# Mutating a minibinder against a Bacillota competence protein

The target is a competence protein from Bacillota, or possibly one domain of it.

Target sequence: MNPNEVLYLRTLRQGTQVVTEDHTFMIAEKAEAYLEALCLAHGSSLRGSSDVVKHFLKVTQKLPILVNPNGGLFFFPTLSRDHPDCVWINALQVRKLKDLGNRTLIRFPVSELELDIGIRSIRMQMKRCDTLRSHLGRPYPLPRPINSEST

Starting minibinder, 94 residues: QGKFDVIDISPLYKKLSLEDLLEIADIIIDALKDGESPEDFKKKLEEVFKKAKASYNKEALDEIAKEIFEKLGKARRVVVHIKDGKITVYFELQ

Backbone model:
């Protein structure tokens, strides 16, 4: 299954619910263990992701995870990682956000997810992902050498 | 995809809500972690069917529980899949 198709991960007492448009999977691993496995498959890691996010965003809490930095596959948490109600959202799959007062409706391409989280928090996480995207893949600028060694 | 043994448990019941299907999936995942007896596992499933006021096949439940526990003893990982009201259990072998 292509991990880009995952819409969100819901933390459960004994495992994780992995949801796509067409399928729901339940696994025995915690959400962060699942995300670590996805990172490793893309040459990334939770630790490496954390270092990159802290470097660019200067934040220490509720960090997005850069599962595939080159592909823009980022998951962000809706609450602290240890919170039993934490949901991890695939930023690539979010199409619209609708304000329901103290709750948010997230629209994916087909499915919807209603969260007991205010829209400002979800918008902040989407903005963090946009900011990270603007920094990633940019080369370290080096001066163009004077080409006196050719020929 | 990895190499999986598969059990389709949809024949146990006719129709369940997504909430009930998720509860069944949670019971299966818990059985992997808790060292549960097949009898306690069957009781938990029967409680879900009873609360849902859903009929189920008791002979199939006995057979499926036995098969699940046999495969749990051999599996490295378990994934419970839910689609279109159907539950399928995948056992990744060592």
């Amino acid at each position: 299954m292509n991990p880009n198709e995952v819409l969100y991960l819901r933390t459960l007492r004994q495992g994780t619910q992995v949801v796509t448009e067409d399928h729901t999977f339940m696994i025995a691993e915690k959400a962060e263990a699942y995300l670590e496995a996805l990172c490793l498959a893309h040459g990334s890691s939770l630790r490496g992701s954390s270092d990159v996010v802290k470097h660019f965003l200067k934040v220490t809490q509720k960090l997005p995870i850069l599962v595939n930095p080159n592909g823009g596959l980022f998951f962000f948490p809706t609450l602290s990682r240890d919170h039993p109600d934490c949901v991890w959202i695939n930023a690539l799959q979010v199409r619209k956000l609708k304000d329901l007062g103290n709750r948010t409706l997230i629209r994916f391409p087909v499915s919807e997810l209603e969260l007991d989280i205010g829209i400002r928090s979800i918008r902040m996480q989407m903005k963090r992902c946009d900011t990270l995207r603007s920094h990633l893949g940019r080369p370290y600028p080096l001066p163009r050498p004077i080409n006196s060694e050719s020929t | 995809q990895g190499k999986f043994d598969v059990i389709d448990i949809s024949p146990l019941y006719k129709k369940l809500s997504l909430e009930d299907l998720l509860e069944i999936a949670d019971i299966i995942i818990d059985a992997l972690k808790d060292g549960e007896s097949p009898e306690d596992f069957k009781k938990k499933l029967e409680e879900v069917f009873k609360k849902a006021k859903a009929s189920y096949n008791k002979e199939a439940l006995d057979e499926i529980a036995k098969e699940i526990f046999e495969k749990l003893g051999k599996a490295r990982r378990v994934v419970v899949h839910i689609k279109d009201g159907k539950i399928t259990v995948y056992f990744e072998l060592q």

The site centers on a target strand running from Thr24 to Ile27, flanked by loops that carry Arg13, Gln14, His23 and Ala28. The binder's second strand pairs with it, Val80 and Ile82 making backbone hydrogen bonds to the target's Met26 and Thr24. From the binder's first helix, Ala25 and Ile29 rest on the target's Met26, while Asp26 and Asp30 form salt bridges with its Arg13.

All structures and effects here are computed, with no experiment to confirm them. Each design mutates the template, the best binder so far, and is compared with it.

## Alanine 25 to valine, lysine 33 to asparagine

These mutations are expected to hurt badly. In the template, Ala25 sits against the target's Met26, and Lys33 hydrogen bonds to the target backbone at Gln14 and Ala28. Valine adds bulk near the helix backbone and asparagine has less reach than lysine, but the design has no reliable placement to show which matters.

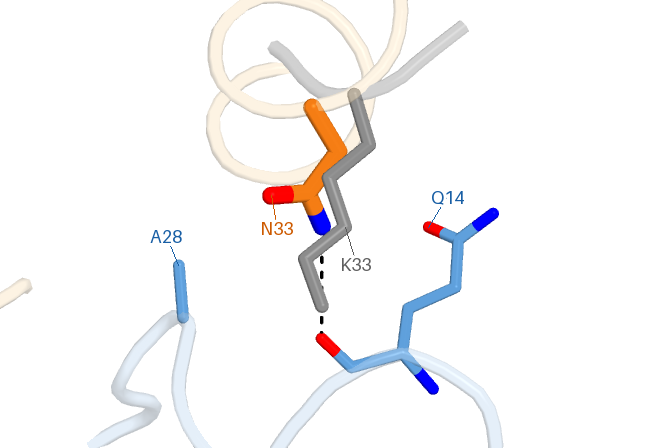
Lysine 33 to asparagine near the target's Gln14 and Ala28, with the old side chain gray, the new one orange and target residues blue. The close-ups each come from a single predicted structure, whose polar contacts are dashed; only those that persist from model to model count as bonds in the text.

## Lysine 33 to glutamate, aspartate 34 to glutamate

A large drop is expected from this pair. Glu33 only grazes the target's Gln14, and Glu34, in the following loop, loses the faint contact aspartate had there. Glutamate cannot donate hydrogen bonds as lysine does, which may explain the lost links to the target backbone.

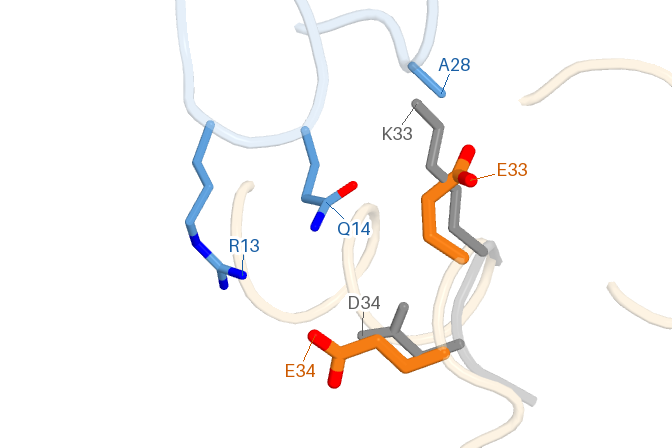
Lysine 33 and aspartate 34 to glutamate, near the target's Arg13, Gln14 and Ala28.

## Leucine 22 to arginine, leucine 32 to isoleucine

This design is expected to hurt binding severely, and its position on the target is uncertain. Both helix leucines are peripheral, Leu22 brushing the target's Gln17, Thr24 and Met26, and Leu32 its Ala28. Such light contacts do not explain the loss.

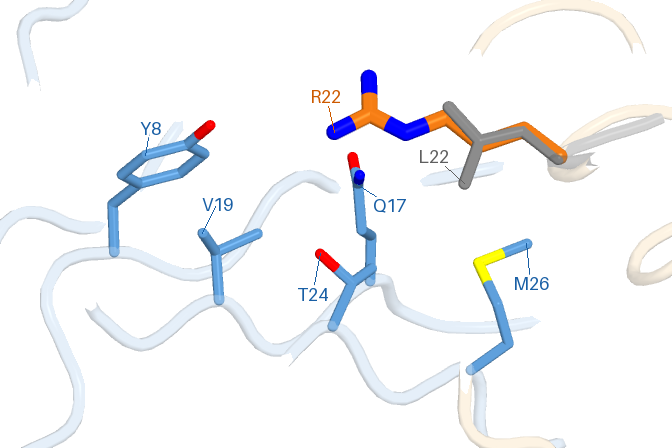
Leucine 22 to arginine, overlaid on the template's pose, near the target's Gln17, Thr24 and Met26.

## Alanine 25 to valine, isoleucine 29 to methionine

Together these are expected to hurt greatly, and no dependable complex emerges. The template's Ile29 nestles among the target's Gln14, Met26, Ile27 and Ala28. Flexible methionine may fill that space less well, though Val25 could equally be responsible.

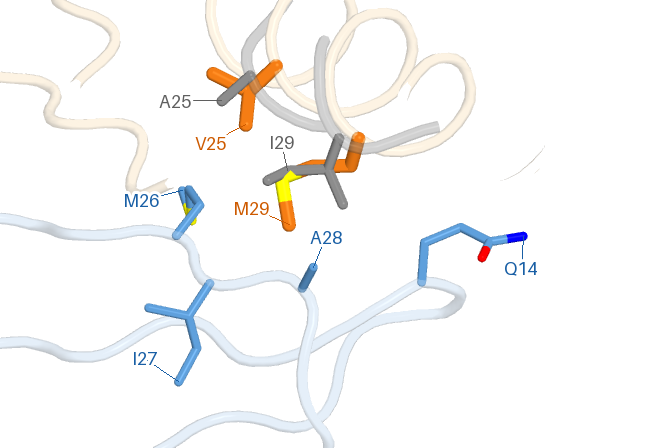
Isoleucine 29 to methionine and alanine 25 to valine, with the target's Gln14, Met26, Ile27 and Ala28.

## Alanine 25 to methionine, isoleucine 82 to leucine

This pair is expected to help greatly, and the design becomes the template. Met25 keeps alanine's contact with the target's Met26 and also reaches its Thr24. Leu82 preserves the backbone hydrogen bond to that threonine and now leans against it too. The binder's Leu22 settles onto the target's Met26, although Lys33 loses its bond to the target's Gln14 backbone. Fuller hydrophobic cover of the target strand is a plausible cause, with the credit undivided between the mutations.

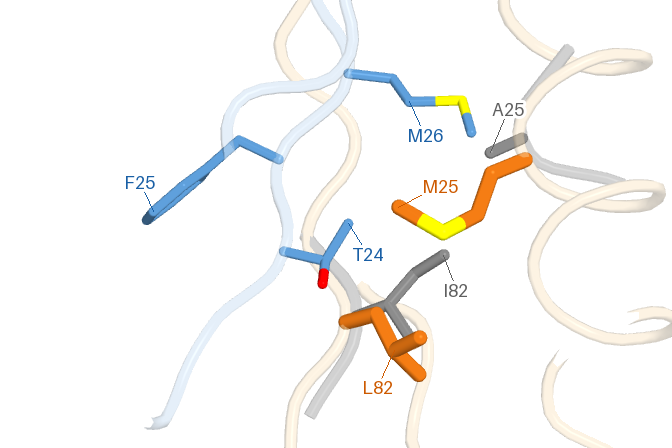
Isoleucine 82 to leucine and alanine 25 to methionine, with the target's Thr24, Phe25 and Met26.

## Methionine 25 to tryptophan, isoleucine 29 to glutamate

The combination is expected to hurt heavily, leaving the binder without a credible pose. Both original side chains lie against the target's Met26. Tryptophan may be too bulky there, and glutamate would bring a charge into a largely nonpolar patch.

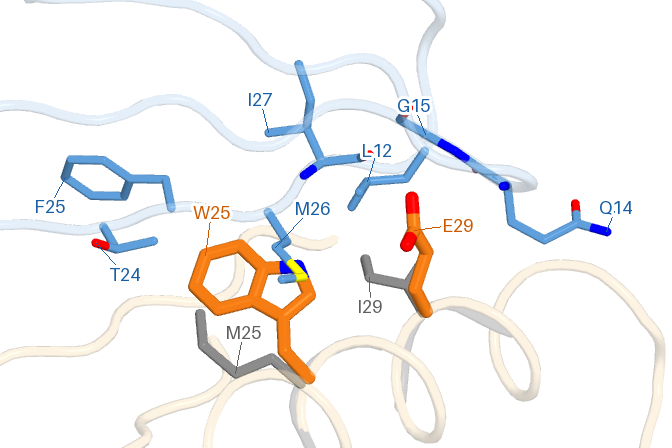
Isoleucine 29 to glutamate and methionine 25 to tryptophan, overlaid on the template's pose, near the target's Gln14 and Thr24 to Ile27.

## Methionine 25 to leucine, valine 78 to isoleucine

Expect these mutations to hurt considerably. Branched leucine may not follow methionine's path across the target's Thr24 and Met26. The strand residue Val78 only skims the target's Met26 to Ala28, but a larger group could disturb the binder's own packing. With no trustworthy pose, both ideas remain guesses.

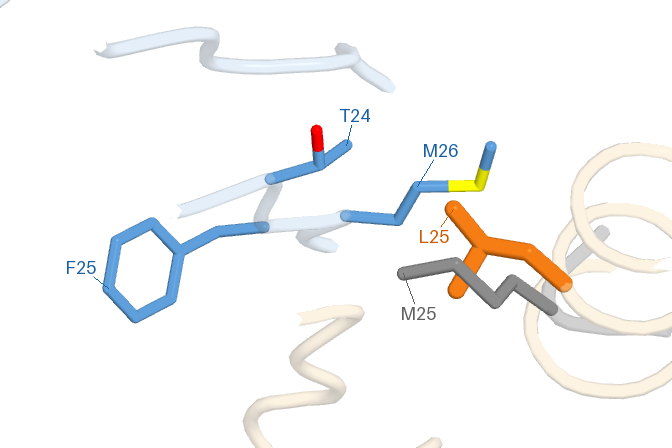
Methionine 25 to leucine, overlaid on the template's pose, beside the target's Thr24, Phe25 and Met26.

## Aspartate 30 to glutamate, valine 78 to aspartate

Here the mutations are expected to hurt sharply, and the docking is unreliable. The template's Asp30 pairs with the target's Arg13 and touches its Gln14. Glutamate keeps that charge, whereas Asp78 replaces a good strand former with a poor, charged one, making it the likelier culprit.

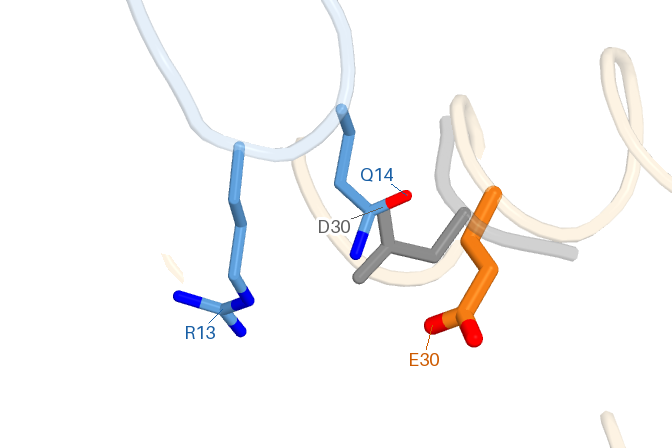
Aspartate 30 to glutamate, near the target's Arg13 and Gln14.

## Methionine 25 to isoleucine, leucine 82 to tyrosine

This design is expected to hurt binding badly and finds no convincing placement. The template's Met25 and Leu82 both meet the target's Thr24. A branched side chain and a large ring may crowd that shared space.

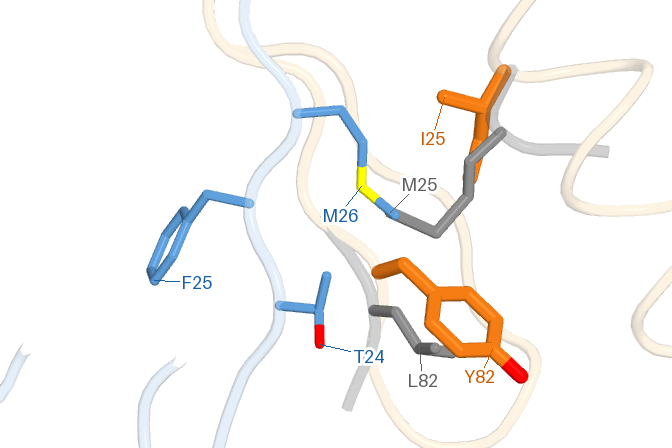
Leucine 82 to tyrosine and methionine 25 to isoleucine, with the target's Thr24, Phe25 and Met26.

## Isoleucine 29 to asparagine, histidine 81 to leucine

Both mutations together are expected to hurt a great deal, with no firm pose predicted. Asparagine offers less nonpolar surface to the target's Met26 and Ile27. On the binder's strand, His81 touches the target's Phe25 and hydrogen bonds to its His23, a bond leucine's side chain cannot make.

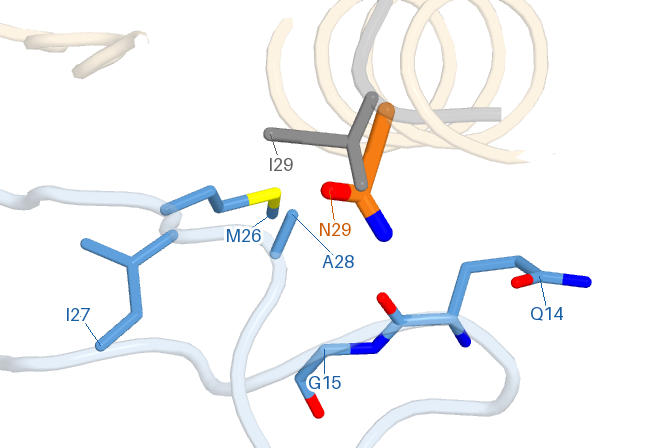
Isoleucine 29 to asparagine, overlaid on the template's pose, near the target's Gln14, Met26, Ile27 and Ala28.

## Lysine 33 to isoleucine, leucine 82 to lysine

The expected harm is large, and the complex is poorly defined. Isoleucine cannot supply Lys33's hydrogen bond to the target's Ala28 backbone. Lys82 puts a charge where leucine lay against the target's Thr24. Either could be costly.

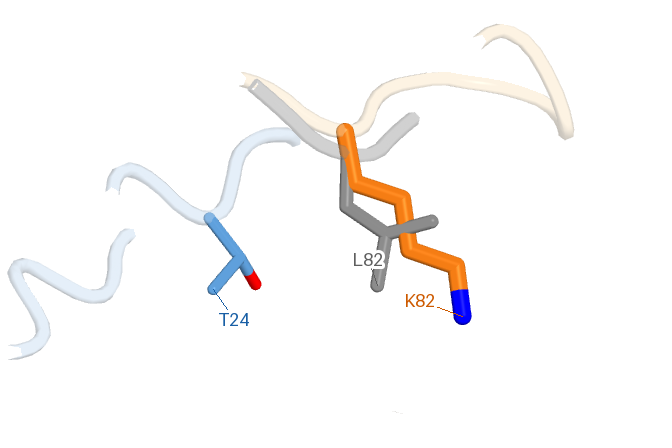
Leucine 82 to lysine, beside the target's Thr24.

## Aspartate 26 to lysine, aspartate 30 to glutamate

These helix mutations are expected to help, and they carry forward into the template. Asp26 had come to make only glancing contact with the target's Leu12 and Met26, while Lys26 lies against that methionine, probably using its long hydrocarbon stem. Glu30 keeps the contact with the target's Gln14 but gives up the salt bridge to its Arg13, and the binder's Met25 leaves the target's Thr24.

The salt bridge therefore seems dispensable. Since Glu30 is tolerated here, the earlier loss points more strongly to Asp78.

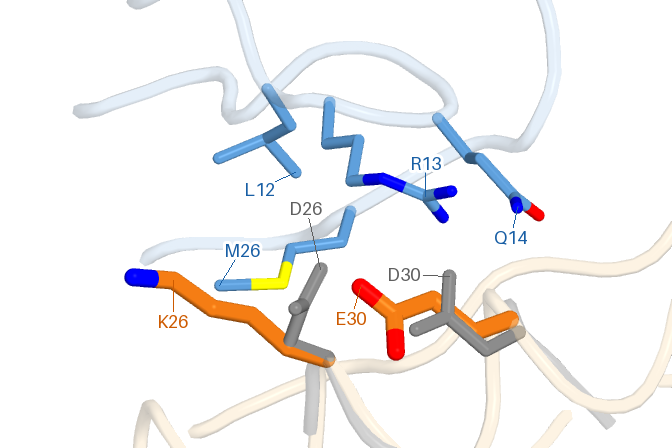
Aspartate 30 to glutamate and aspartate 26 to lysine, with the target's Leu12, Arg13, Gln14 and Met26.

## Isoleucine 29 to phenylalanine, valine 80 to alanine

This pair is expected to hurt substantially. Phe29 keeps isoleucine's contacts with the target's Met26 and Ile27 and adds Ala28, and Ala80 retains the backbone bond to the target's Met26. However, the binder's Val79 comes away from the target's Phe25. The bigger ring or the smaller strand residue may shift how the binder sits.

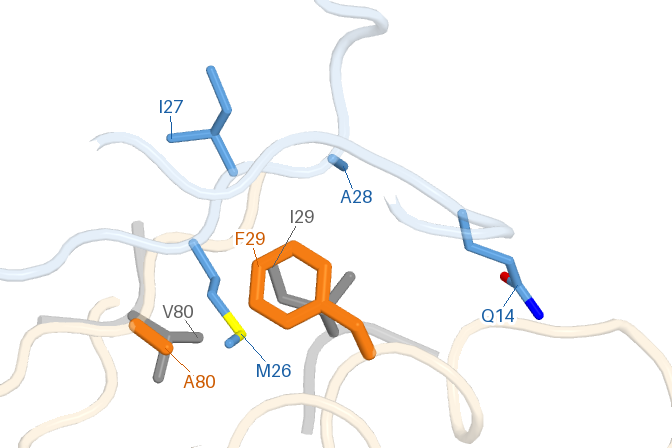
Isoleucine 29 to phenylalanine and valine 80 to alanine, with the target's Gln14, Met26, Ile27 and Ala28.

## Leucine 22 to phenylalanine, isoleucine 29 to tyrosine

The two rings are expected to hurt markedly. Tyr29 gains hydrogen bonds to the target backbone at Gln14 and Ala28, and Phe22 reaches the target's Thr24, but both leave its Met26. The binder's Met25, Lys26 and Leu82 also lose packing. New hydrogen bonds apparently cannot repay so much lost hydrophobic contact.

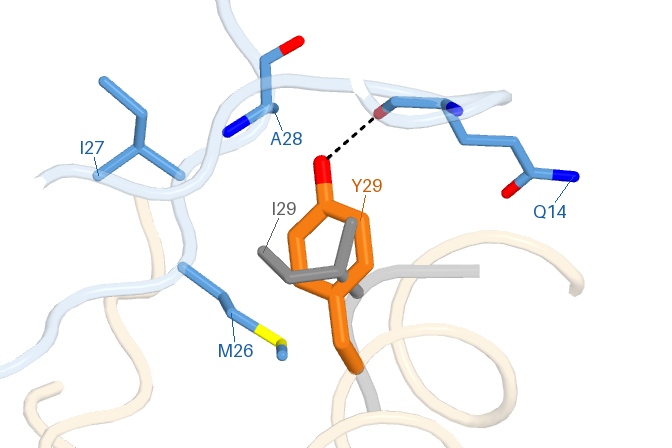
Isoleucine 29 to tyrosine, with the target's Gln14, Met26, Ile27 and Ala28.

## Lysine 3 to arginine, lysine 43 to arginine

These mutations are expected to make little difference, and the template stays. Position 3 is in a loop and position 43 in the second helix. Both keep their charge, and neither has lasting contact with the target before or after.

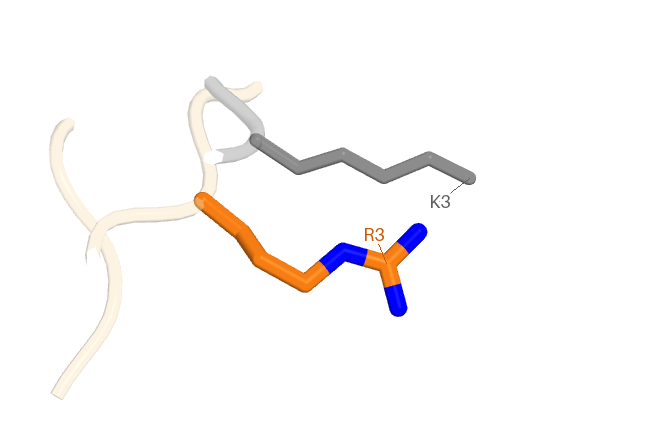
Lysine 3 to arginine, with no target residue close enough to draw.

## Methionine 25 to valine, leucine 32 to isoleucine

This design is expected to hurt binding severely, with no reliable docking. Valine is probably too short to replace Met25 across the target's Phe25 and Met26, and Leu32 had only brushed the target's Ala28. Both new residues branch at the beta carbon, which may also weaken the helix.

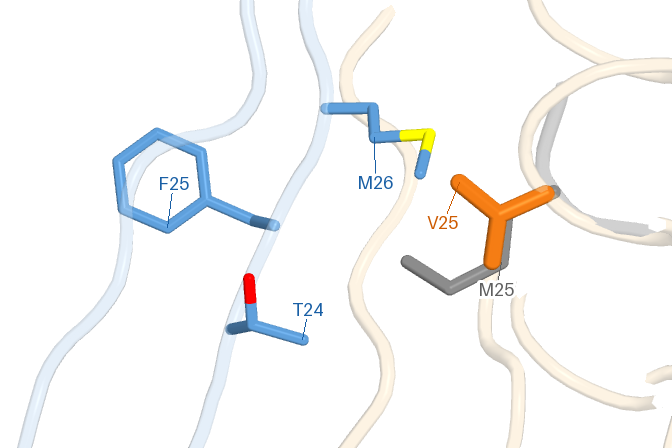
Methionine 25 to valine, overlaid on the template's pose, beside the target's Thr24, Phe25 and Met26.

## Leucine 22 to asparagine, valine 79 to tryptophan

These changes are expected to hurt greatly. Asn22 stays on the target's Met26 and adds a hydrogen bond to its Gln17. Trp79 touches the target's Phe25 and Ile27 as valine did, and the binder's Met25 regains the target's Thr24. The contacts do not account for the loss.

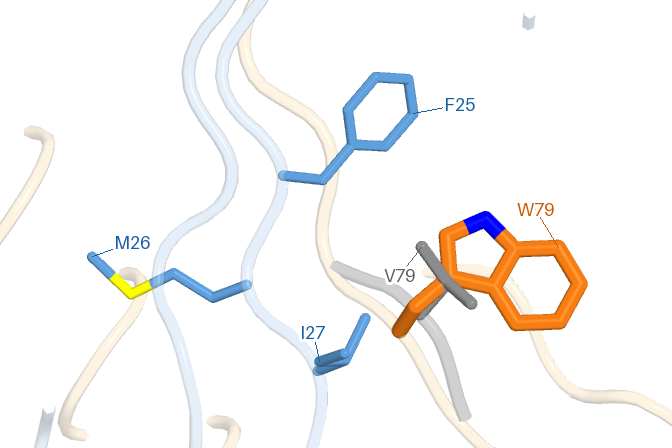
Valine 79 to tryptophan, with the target's Phe25, Met26 and Ile27.

## The best design

The best design carries alanine 25 to methionine, aspartate 26 to lysine, aspartate 30 to glutamate and isoleucine 82 to leucine. Its interface is predicted with confidence, and it is expected to bind far better than the start.

Final sequence: QGKFDVIDISPLYKKLSLEDLLEIMKIIIEALKDGESPEDFKKKLEEVFKKAKASYNKEALDEIAKEIFEKLGKARRVVVHLKDGKITVYFELQ

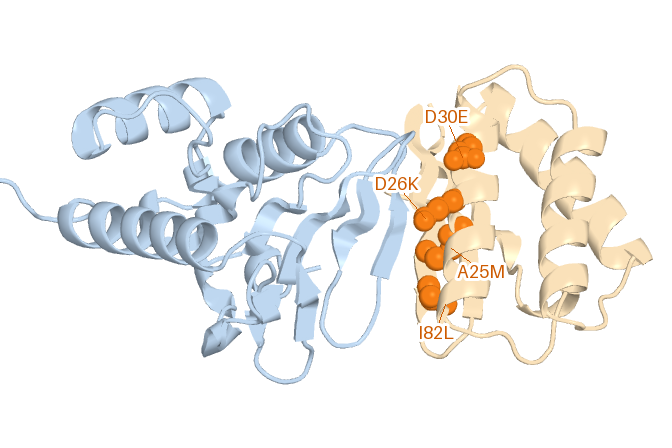
The final complex, with the target pale blue, the binder pale orange and the mutated side chains as orange spheres.

## What this target wants

The predictions favor a binder strand paired with the target's, through backbone bonds from Val80 and Leu82. Along it, compact, hydrophobic Val79 meets the target's Phe25 and Ile27, His81 hydrogen bonds to its His23, and Leu82 covers its Thr24.

They also favor surrounding the target's Met26 with the binder's Leu22, Met25, Ile29 and the stem of Lys26. Position 25 appears to suit an unbranched side chain, and every design replacing Ile29 fares much worse. At the edge, the binder's Glu30, Lys33 and Asp34 provide polar company for the target's Gln14, with no salt bridge to its Arg13 required.

The predictions disfavor large rings at binder positions 22, 25, 29, 79 and 82, charges at 29, 78 and 82, and replacing Lys33. Because mutations always come in pairs, these preferences are inferences from combinations.